Nanobody design against a NIPSNAP domain-containing protein

Target, a NIPSNAP domain-containing protein from a Chloroflexota bacterium: MAIVHRRTFFGKPGEGDKIIALLKQGEKLFIKFGMKYKARILSDYNSGRTDRIIWEWEVSSLGQLDADMEKAMKDPKAGAEFGAWFGKLTPLITHAEVDNLAVK

Starting nanobody, numbered sequentially along the chain: QVQLQESGGGLVQAGGSLRLSCAASGSISSFLSVGWYRQAPGKLRELVAAITFQVVTKYADSVKGRFTISRDNAKNTVYLQMNSLKAEDTAVYYCNAGRPFFSGDQQYWGQGTQVTVSS

A model of the two together, with the target as the first chain:
């Protein structure tokens, strides 16, 4: 069974393109530390939800996702690199929401 | 289940110092994000300081140079050292801990501790 782990970033006005660029950088960073999933970045297409950016990962289980993240954080370089990346992202958004969706 | 409990608040004169502590009932080492927020009467809650991925990632501009956030994973405690306190720092201070980019993105909040700075 596949699960779509979806994170919706609610961007501040005008920040959507910057968020997309950072998520592309983030995808490379997560892969570098062993978190390689089938993924996509989605933005609004003419529905008026400007600056909302969706990042989806297809995972085999939520337990595997959490185990992969714990393993990544054991690498001493990971904290610094994720911290620097995350520090650029958080000022661009008001919040994020998580959905975990089963593929039927 | 993790519970967070703040301590160290109180009444202090302007120019003084306080150290806030946030004790966790479970292991805090599993949390990638720890931080302090504050809320003054009639205002929105604002981020004061945060440690994310073991790095200090944020200080509010109004507290830079005066406040220092730290964490001690062995003691399951997060600290906020507050120096050169001003009347504007009067607020309820809340501890927060979370696991960003984990499956549930779980966050936990303390109940808050009052800091009052007299002029």
């Amino acid at each position: 069974m596949a699960i779509v782990h979806r994170r919706t970033f609610f961007g501040k006005p005008g920040e959507g393109d910057k968020i997309i660029a950072l998520l592309k950088q983030g995808e490379k960073l997560f892969i570098k530390f062993g978190m390689k999933y089938k993924a996509r970045i989605l933005s609004d297409y003419n529905s008026g939800r400007t600056d909302r950016i969706i990042w989806e990962w297809e995972v085999s289980s939520l337990g595997q996702l959490d185990a992969d993240m714990e393993k990544a954080m054991k690498d001493p370089k990971a904290g610094a690199e994720f911290g620097a990346w995350f520090g650029k992202l958080t000022p661009l958004i008001t919040h994020a929401e998580v959905d975990n969706l089963a593929v039927k | 289940q993790v519970q967070l409990q703040e301590s160290g608040g109180g009444l202090v004169q302007a120019g003084g110092s306080l150290r806030l502590s946030c004790a966790a009932s479970g292991s805090i080492s599993s949390f990638l994000s720890v931080g302090w927020y504050r809320q003054a009467p009639g205002k929105l809650r604002e981020l004061v300081a945060a440690i994310t991925f073991q790095v200090v990632t944020k200080y509010a501009d109004s507290v830079k140079g005066r406040f220092t956030i730290s964490r001690d994973n062995a003691k399951n405690t997060v600290y906020l050292q507050m120096n050169s306190l001003k009347a504007e720092d009067t607020a309820v201070y809340y501890c927060n801990a979370g696991r960003p980019f984990f499956s549930g993105d779980q966050q936990y909040w303390g109940q808050g501790t009052q800091v009052t700075v007299s002029s």

All structures and statements about binding here come from computation, not experiment.

Step 1. Changing the nanobody's CDR3 proline 100 to phenylalanine, phenylalanine 102 to isoleucine and serine 103 to alanine gave a large predicted loss. Phe102 had rested against target Asp66, Met69 and Glu70, and Ser103 had hydrogen-bonded to target Asp66. Alanine lacks serine's hydroxyl, which may have mattered, but the variant could not be placed reliably. The starting sequence remained the working design.

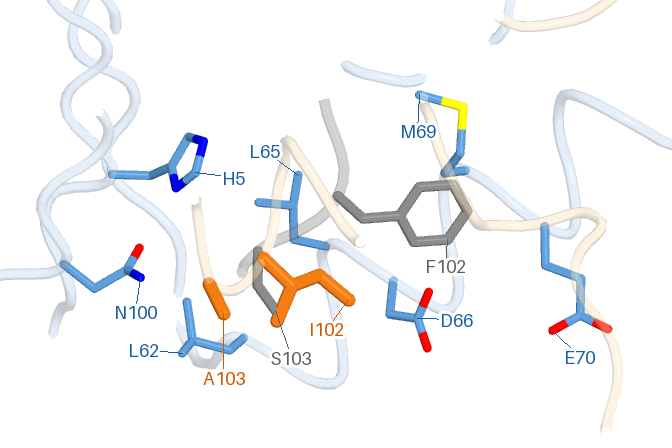
Phenylalanine 102 to isoleucine and serine 103 to alanine near target Asp66, Met69 and Glu70, with old side chains gray, new ones orange and target residues blue. Only one of the repeated predictions is pictured each time, with dashes for its possible hydrogen bonds; only those that persist from model to model count as bonds in the text.

Step 2. With CDR1 leucine 32 to phenylalanine, phenylalanine 102 to leucine and serine 103 to threonine, predicted binding was much weaker. Leu32 had lain against target Met69 and Met73. Each replacement kept the general chemistry while altering size or branching, so shape may have been the problem, though no dependable complex emerged. The variant was dropped.

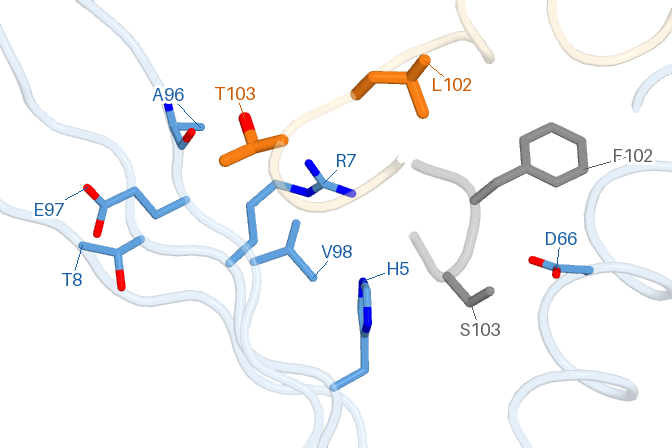
Phenylalanine 102 to leucine and serine 103 to threonine, overlaid on the earlier pose near target Arg7, Asp66 and Val98.

Step 3. Leucine 32 to tyrosine, CDR2 phenylalanine 53 to leucine and CDR3 arginine 99 to methionine together ranked far worse and were discarded. The binder lost the ring that had spanned target Met69, Met73, Gly79, Phe82, Gly83 and Phe86, and the charge that had paired Arg99 with target Glu70. With the new pose uncertain, the causes could not be separated.

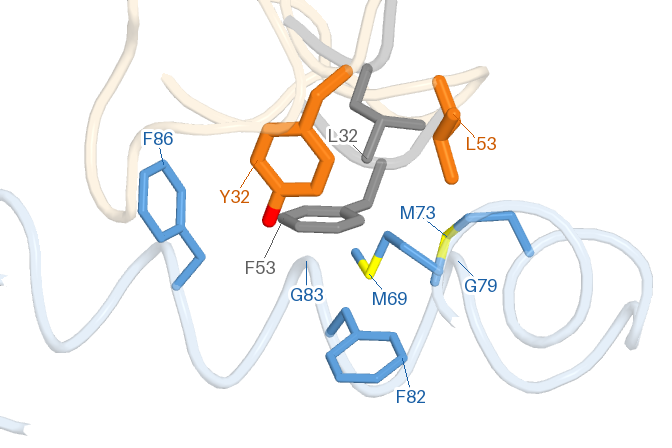
Phenylalanine 53 to leucine and leucine 32 to tyrosine, overlaid on the earlier pose by target Met69, Met73 and Phe82.

Step 4. A predicted loss followed phenylalanine 102 to tryptophan, serine 103 to glycine and aspartate 105 to threonine, all in CDR3. Threonine could not reproduce Asp105's salt bridge to target Arg7, and glycine had no side chain to offer target Asp66. Either could have loosened the loop, but the modelled arrangement was unreliable. None was kept.

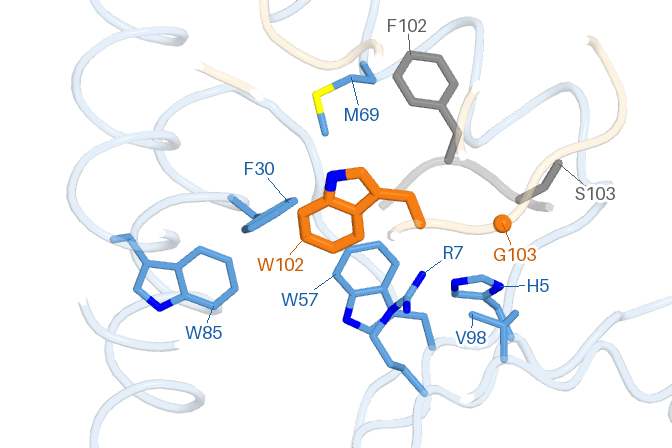
Phenylalanine 102 to tryptophan and serine 103 to glycine, with target Arg7, Met69 and Trp85.

Step 5. Phenylalanine 53 to tryptophan, alone, was expected to reduce affinity and was set aside. The larger ring may have fitted poorly between the target's Met73 and Phe82 helices, given the binder residues then around it. No trustworthy pose was available to confirm this.

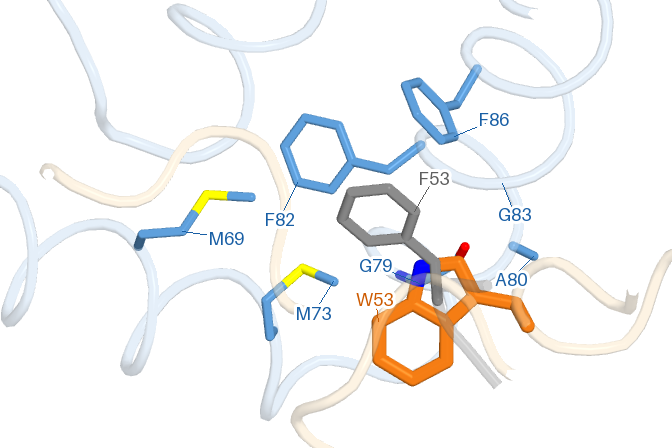
Phenylalanine 53 to tryptophan beside target Met73, Phe82 and Phe86.

Step 6. Phenylalanine 53 to tyrosine produced a predicted gain and became the working design. The ring left its broad hydrophobic footprint for target Pro76 and Gly79, perhaps because the added hydroxyl favored a more exposed position. Meanwhile binder Thr52 gained target Phe82 and Gly83, and binder Val55 reached target Ala80. The benefit may have come from this resettling of CDR2.

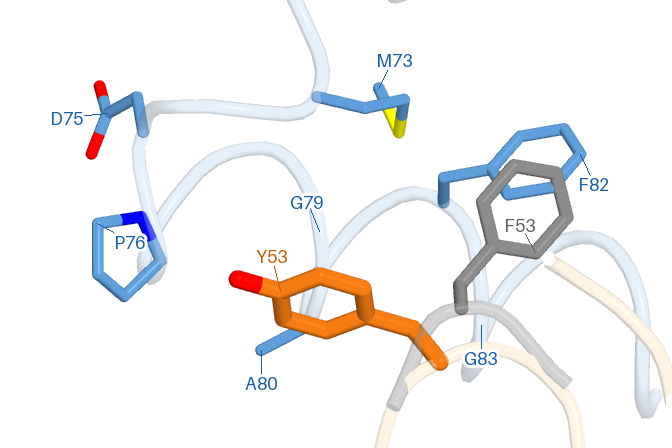
Phenylalanine 53 to tyrosine near target Pro76 and Gly79.

Step 7. Predicted binding was stronger with CDR2 threonine 52 to tyrosine, which was carried forward. Threonine had touched target Phe82, Gly83 and Phe86. Tyrosine reached farther along that helix, covering Phe86, Gly87 and Thr90 and hydrogen-bonding to Thr90. Glycine leaves a helix surface open to a flat ring, which probably suited it. Binder Tyr53 also moved from target Pro76 back to Met73, Phe82 and Gly83.

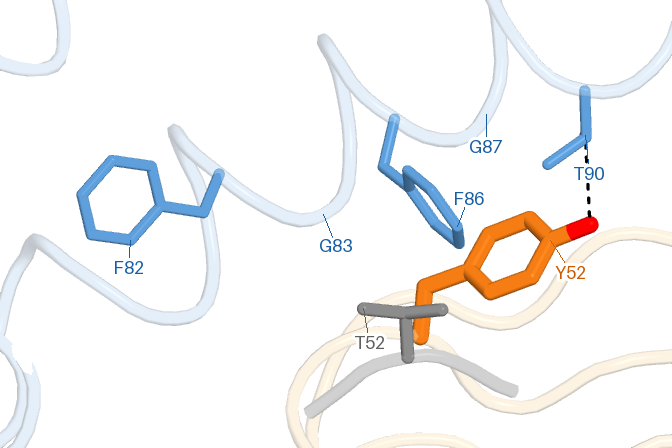
Threonine 52 to tyrosine along target Phe86, Gly87 and Thr90.

Step 8. Tyrosine 53 to tryptophan ranked far worse, so tyrosine stayed. Both rings met the same target residues, leaving the result unexplained locally. In CDR3, however, binder Arg99 lost its salt bridge to target Glu70 and binder Phe102 its backbone hydrogen bond to target Arg7. The extra bulk may have disturbed that loop indirectly.

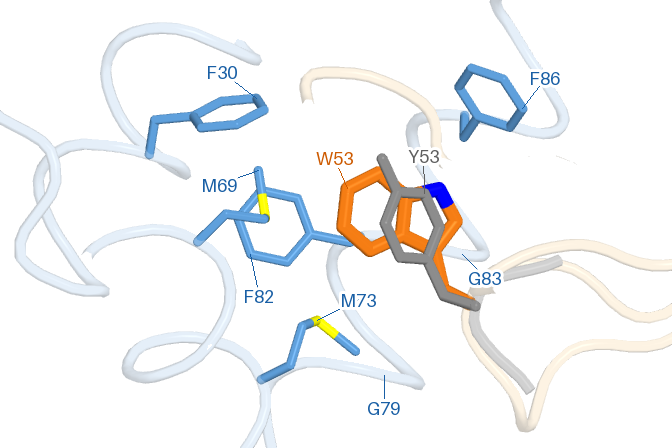
Tyrosine 53 to tryptophan among target Met69, Met73, Phe82 and Phe86.

Step 9. The combination of tyrosine 53 to serine, CDR3 phenylalanine 101 to leucine and serine 103 to glycine brought a large predicted loss and was rejected. Phe101 had occupied a largely aromatic target pocket including Phe9, Phe30, Trp55, Trp85 and Phe86, with Arg7 alongside. Shrinking it and both other side chains probably removed too much contact, and no convincing complex was found.

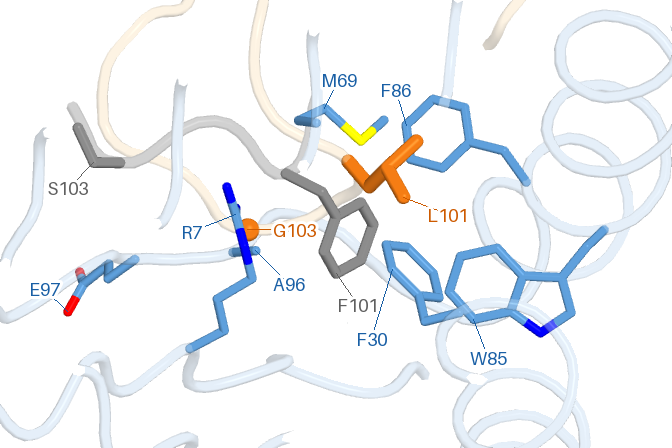
Phenylalanine 101 to leucine and serine 103 to glycine, overlaid on the earlier pose near target Arg7, Phe30 and Trp85.

Step 10. Tyrosine 53 to arginine, CDR2 valine 56 to alanine and phenylalanine 102 to leucine were expected to reduce affinity sharply. They put a charge where a ring had met a mostly nonpolar surface, shortened the side chain against target Ala80 and Gly83, and removed the ring beside target Met69. The pose was too uncertain to single out a cause, and the working design stood.

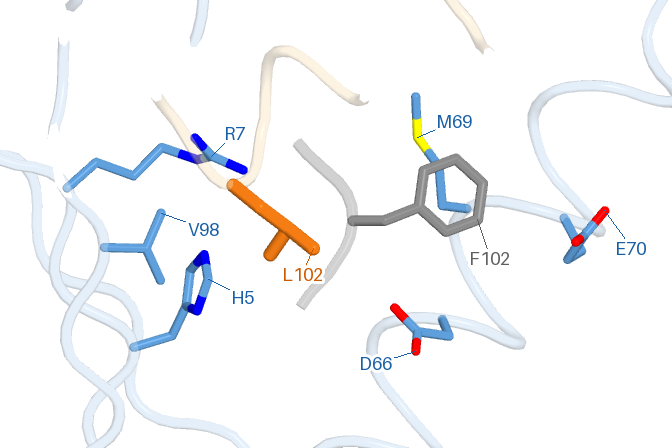
Phenylalanine 102 to leucine, overlaid on the earlier pose by target Asp66, Met69 and Glu70.

Step 11. Leucine 32 to asparagine, tyrosine 53 to tryptophan and proline 100 to isoleucine ranked better, and all were adopted. Binder Asn32 still touched target Met73, Ile100 kept proline's contact with target Phe86, and Phe102 gained target Met73. Trp53 left the target methionines and lay along Gly79, Phe82, Gly83 and Phe86. Since tryptophan alone had fared badly in steps 5 and 8, one or both accompanying replacements probably helped accommodate it.

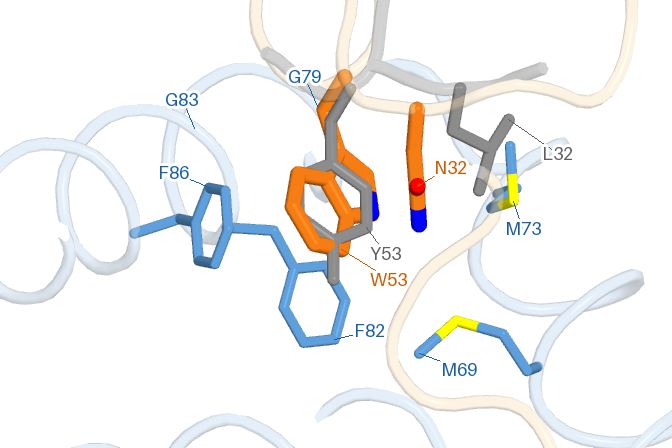
Tyrosine 53 to tryptophan and leucine 32 to asparagine near target Met73, Phe82 and Phe86.

Step 12. Returning tryptophan 53 to phenylalanine made predicted binding much weaker. Phenylalanine kept the same target partners and added Met73, as did binder Gln54, while binder Tyr52 lost target Gly83. The contacts did little to explain so large a change, but in these surroundings the bigger ring apparently fitted better. Trp53 was retained.

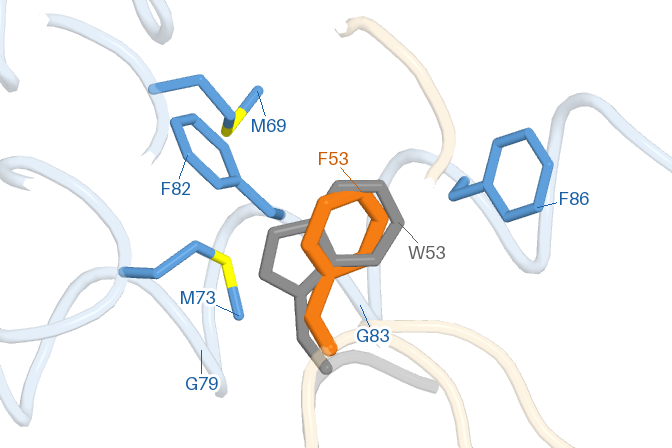
Tryptophan 53 to phenylalanine beside target Met73, Gly83 and Phe86.

Step 13. Glycine 98 to lysine, isoleucine 100 to leucine and phenylalanine 102 to arginine, all in CDR3, were expected to enhance affinity and entered the working design. Binder Lys98 had no persistent target partner, and Leu100 stayed against target Phe86. Arg102 still lay along target Asp66 and Met69 but formed a salt bridge with Glu70, as binder Arg99 lost its own. Binder Trp53 picked up target Met73, which Asn32 released. Arginine's long chain and positive tip plausibly suited this partly acidic, partly nonpolar patch, although its contribution was not isolated.

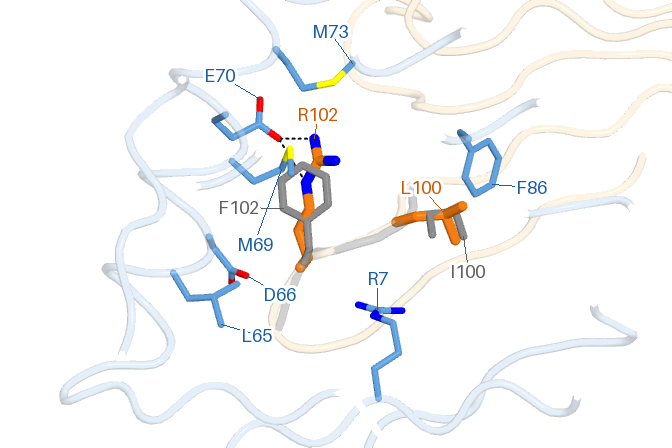
Phenylalanine 102 to arginine and isoleucine 100 to leucine, with target Asp66, Met69, Glu70 and Phe86.

Step 14. CDR2 glutamine 54 to isoleucine caused a large predicted loss and was not kept. Either side chain only grazed target Met73, so the hydrophobic replacement gained little burial. Elsewhere binder Arg102 lost target Asp66, while Asn32 gained target Met73 and Phe101 gained target Phe9. These mixed shifts did not account for the outcome.

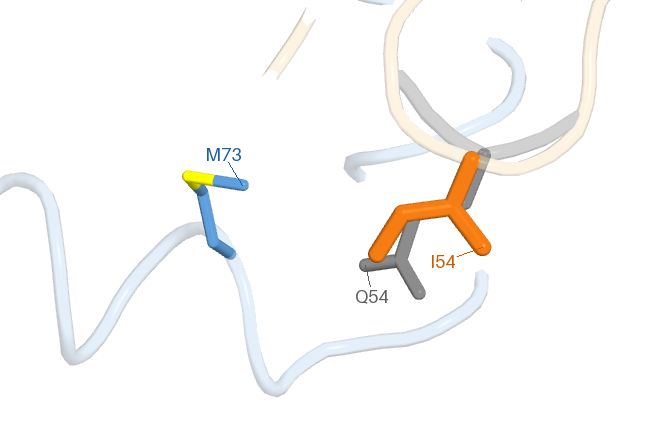
Glutamine 54 to isoleucine near target Met73.

Step 15. Aspartate 105 to glutamine ranked far worse, and aspartate stayed. The longer, neutral amide could not form the salt bridge with Arg7 on the target's sheet, and the complex no longer modelled reliably. As a lone replacement, it suggested that this ion pair helped hold CDR3 in place.

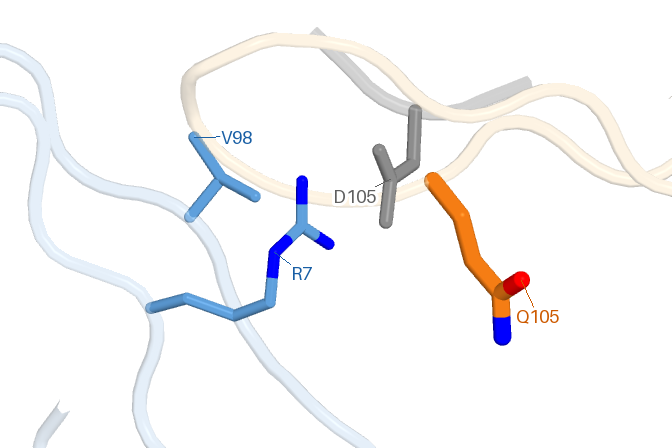
Aspartate 105 to glutamine, overlaid on the earlier pose next to target Arg7 and Val98.

Step 16. Predicted binding was far weaker after tyrosine 52 to arginine, tryptophan 53 to phenylalanine and aspartate 105 to glutamate, and the set was discarded. The ring that had hydrogen-bonded to target Thr90 was gone, and the adjacent ring was smaller. Glutamate preserved the charge that had paired with target Arg7, but with the other changes present and the pose unresolved, its suitability remained unknown.

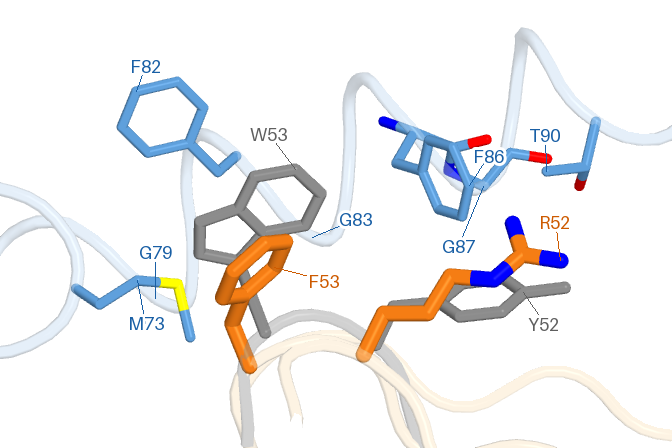
Tryptophan 53 to phenylalanine and tyrosine 52 to arginine, overlaid on the earlier pose along target Phe82, Phe86 and Thr90.

Step 17. Tryptophan 53 to phenylalanine, now alone in the design carrying Arg102, gave a large predicted loss. The ring's target partners were unchanged and binder Gln54 gained target Met73, but Arg102 lost its salt bridge to target Glu70. Together with step 12, this suggested that tryptophan supported the fit of the surrounding loops, and it was kept.

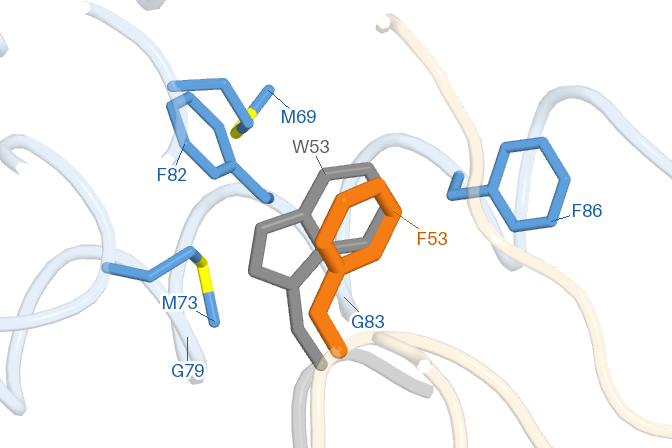
Tryptophan 53 to phenylalanine among target Met73, Gly79, Phe82 and Phe86.

Step 18. Valine 56 to asparagine was expected to reduce affinity. Valine had covered target Ala80 and Gly83, whereas asparagine reached only Gly83. A polar amide was probably a poorer match for alanine's methyl group, and the working design went unchanged.

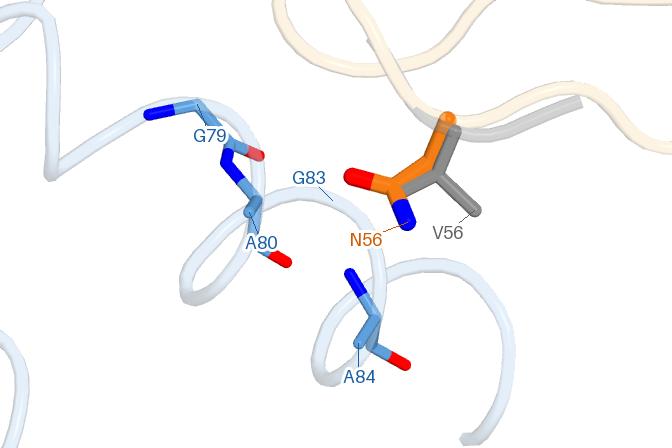
Valine 56 to asparagine beside target Ala80 and Gly83.

The best design was the one from step 13, which ranked far better than the start and had a confidently predicted interface. It differed from the starting nanobody by Asn32, Tyr52, Trp53, Lys98, Leu100 and Arg102.

Final sequence: QVQLQESGGGLVQAGGSLRLSCAASGSISSFNSVGWYRQAPGKLRELVAAIYWQVVTKYADSVKGRFTISRDNAKNTVYLQMNSLKAEDTAVYYCNAKRLFRSGDQQYWGQGTQVTVSS

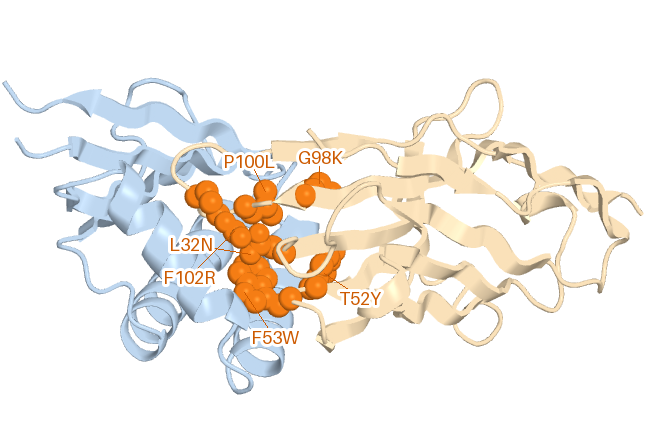
The final complex, with the target pale blue, the binder pale orange and the side chains that differ from the start as orange spheres.

Along the target helix from Gly79 to Thr90, the predictions favored broad rings and small nonpolar side chains from CDR2. Binder position 52 did best as a tyrosine hydrogen-bonding to target Thr90, and valines 55 and 56 covered target Ala80. Position 53 favored an aromatic ring whose best size depended on its neighbors: tyrosine at first, and tryptophan once positions 32 and 100 had changed.

In CDR3, the favored design set Leu100 against target Phe86 and Phe101 among target Phe30, Trp85 and Phe86. Polar partners completed the interface: binder Arg102 for target Glu70, Ser103 for target Asp66 and Asp105 for target Arg7. Support for Phe101, Arg102 and Ser103 came from contacts and combined replacements, making it less direct than that for Asp105.

The predictions argued against neutralizing binder Asp105, making position 56 polar, putting isoleucine at the peripheral position 54, or changing the ring size at 53 without regard to the residues around it.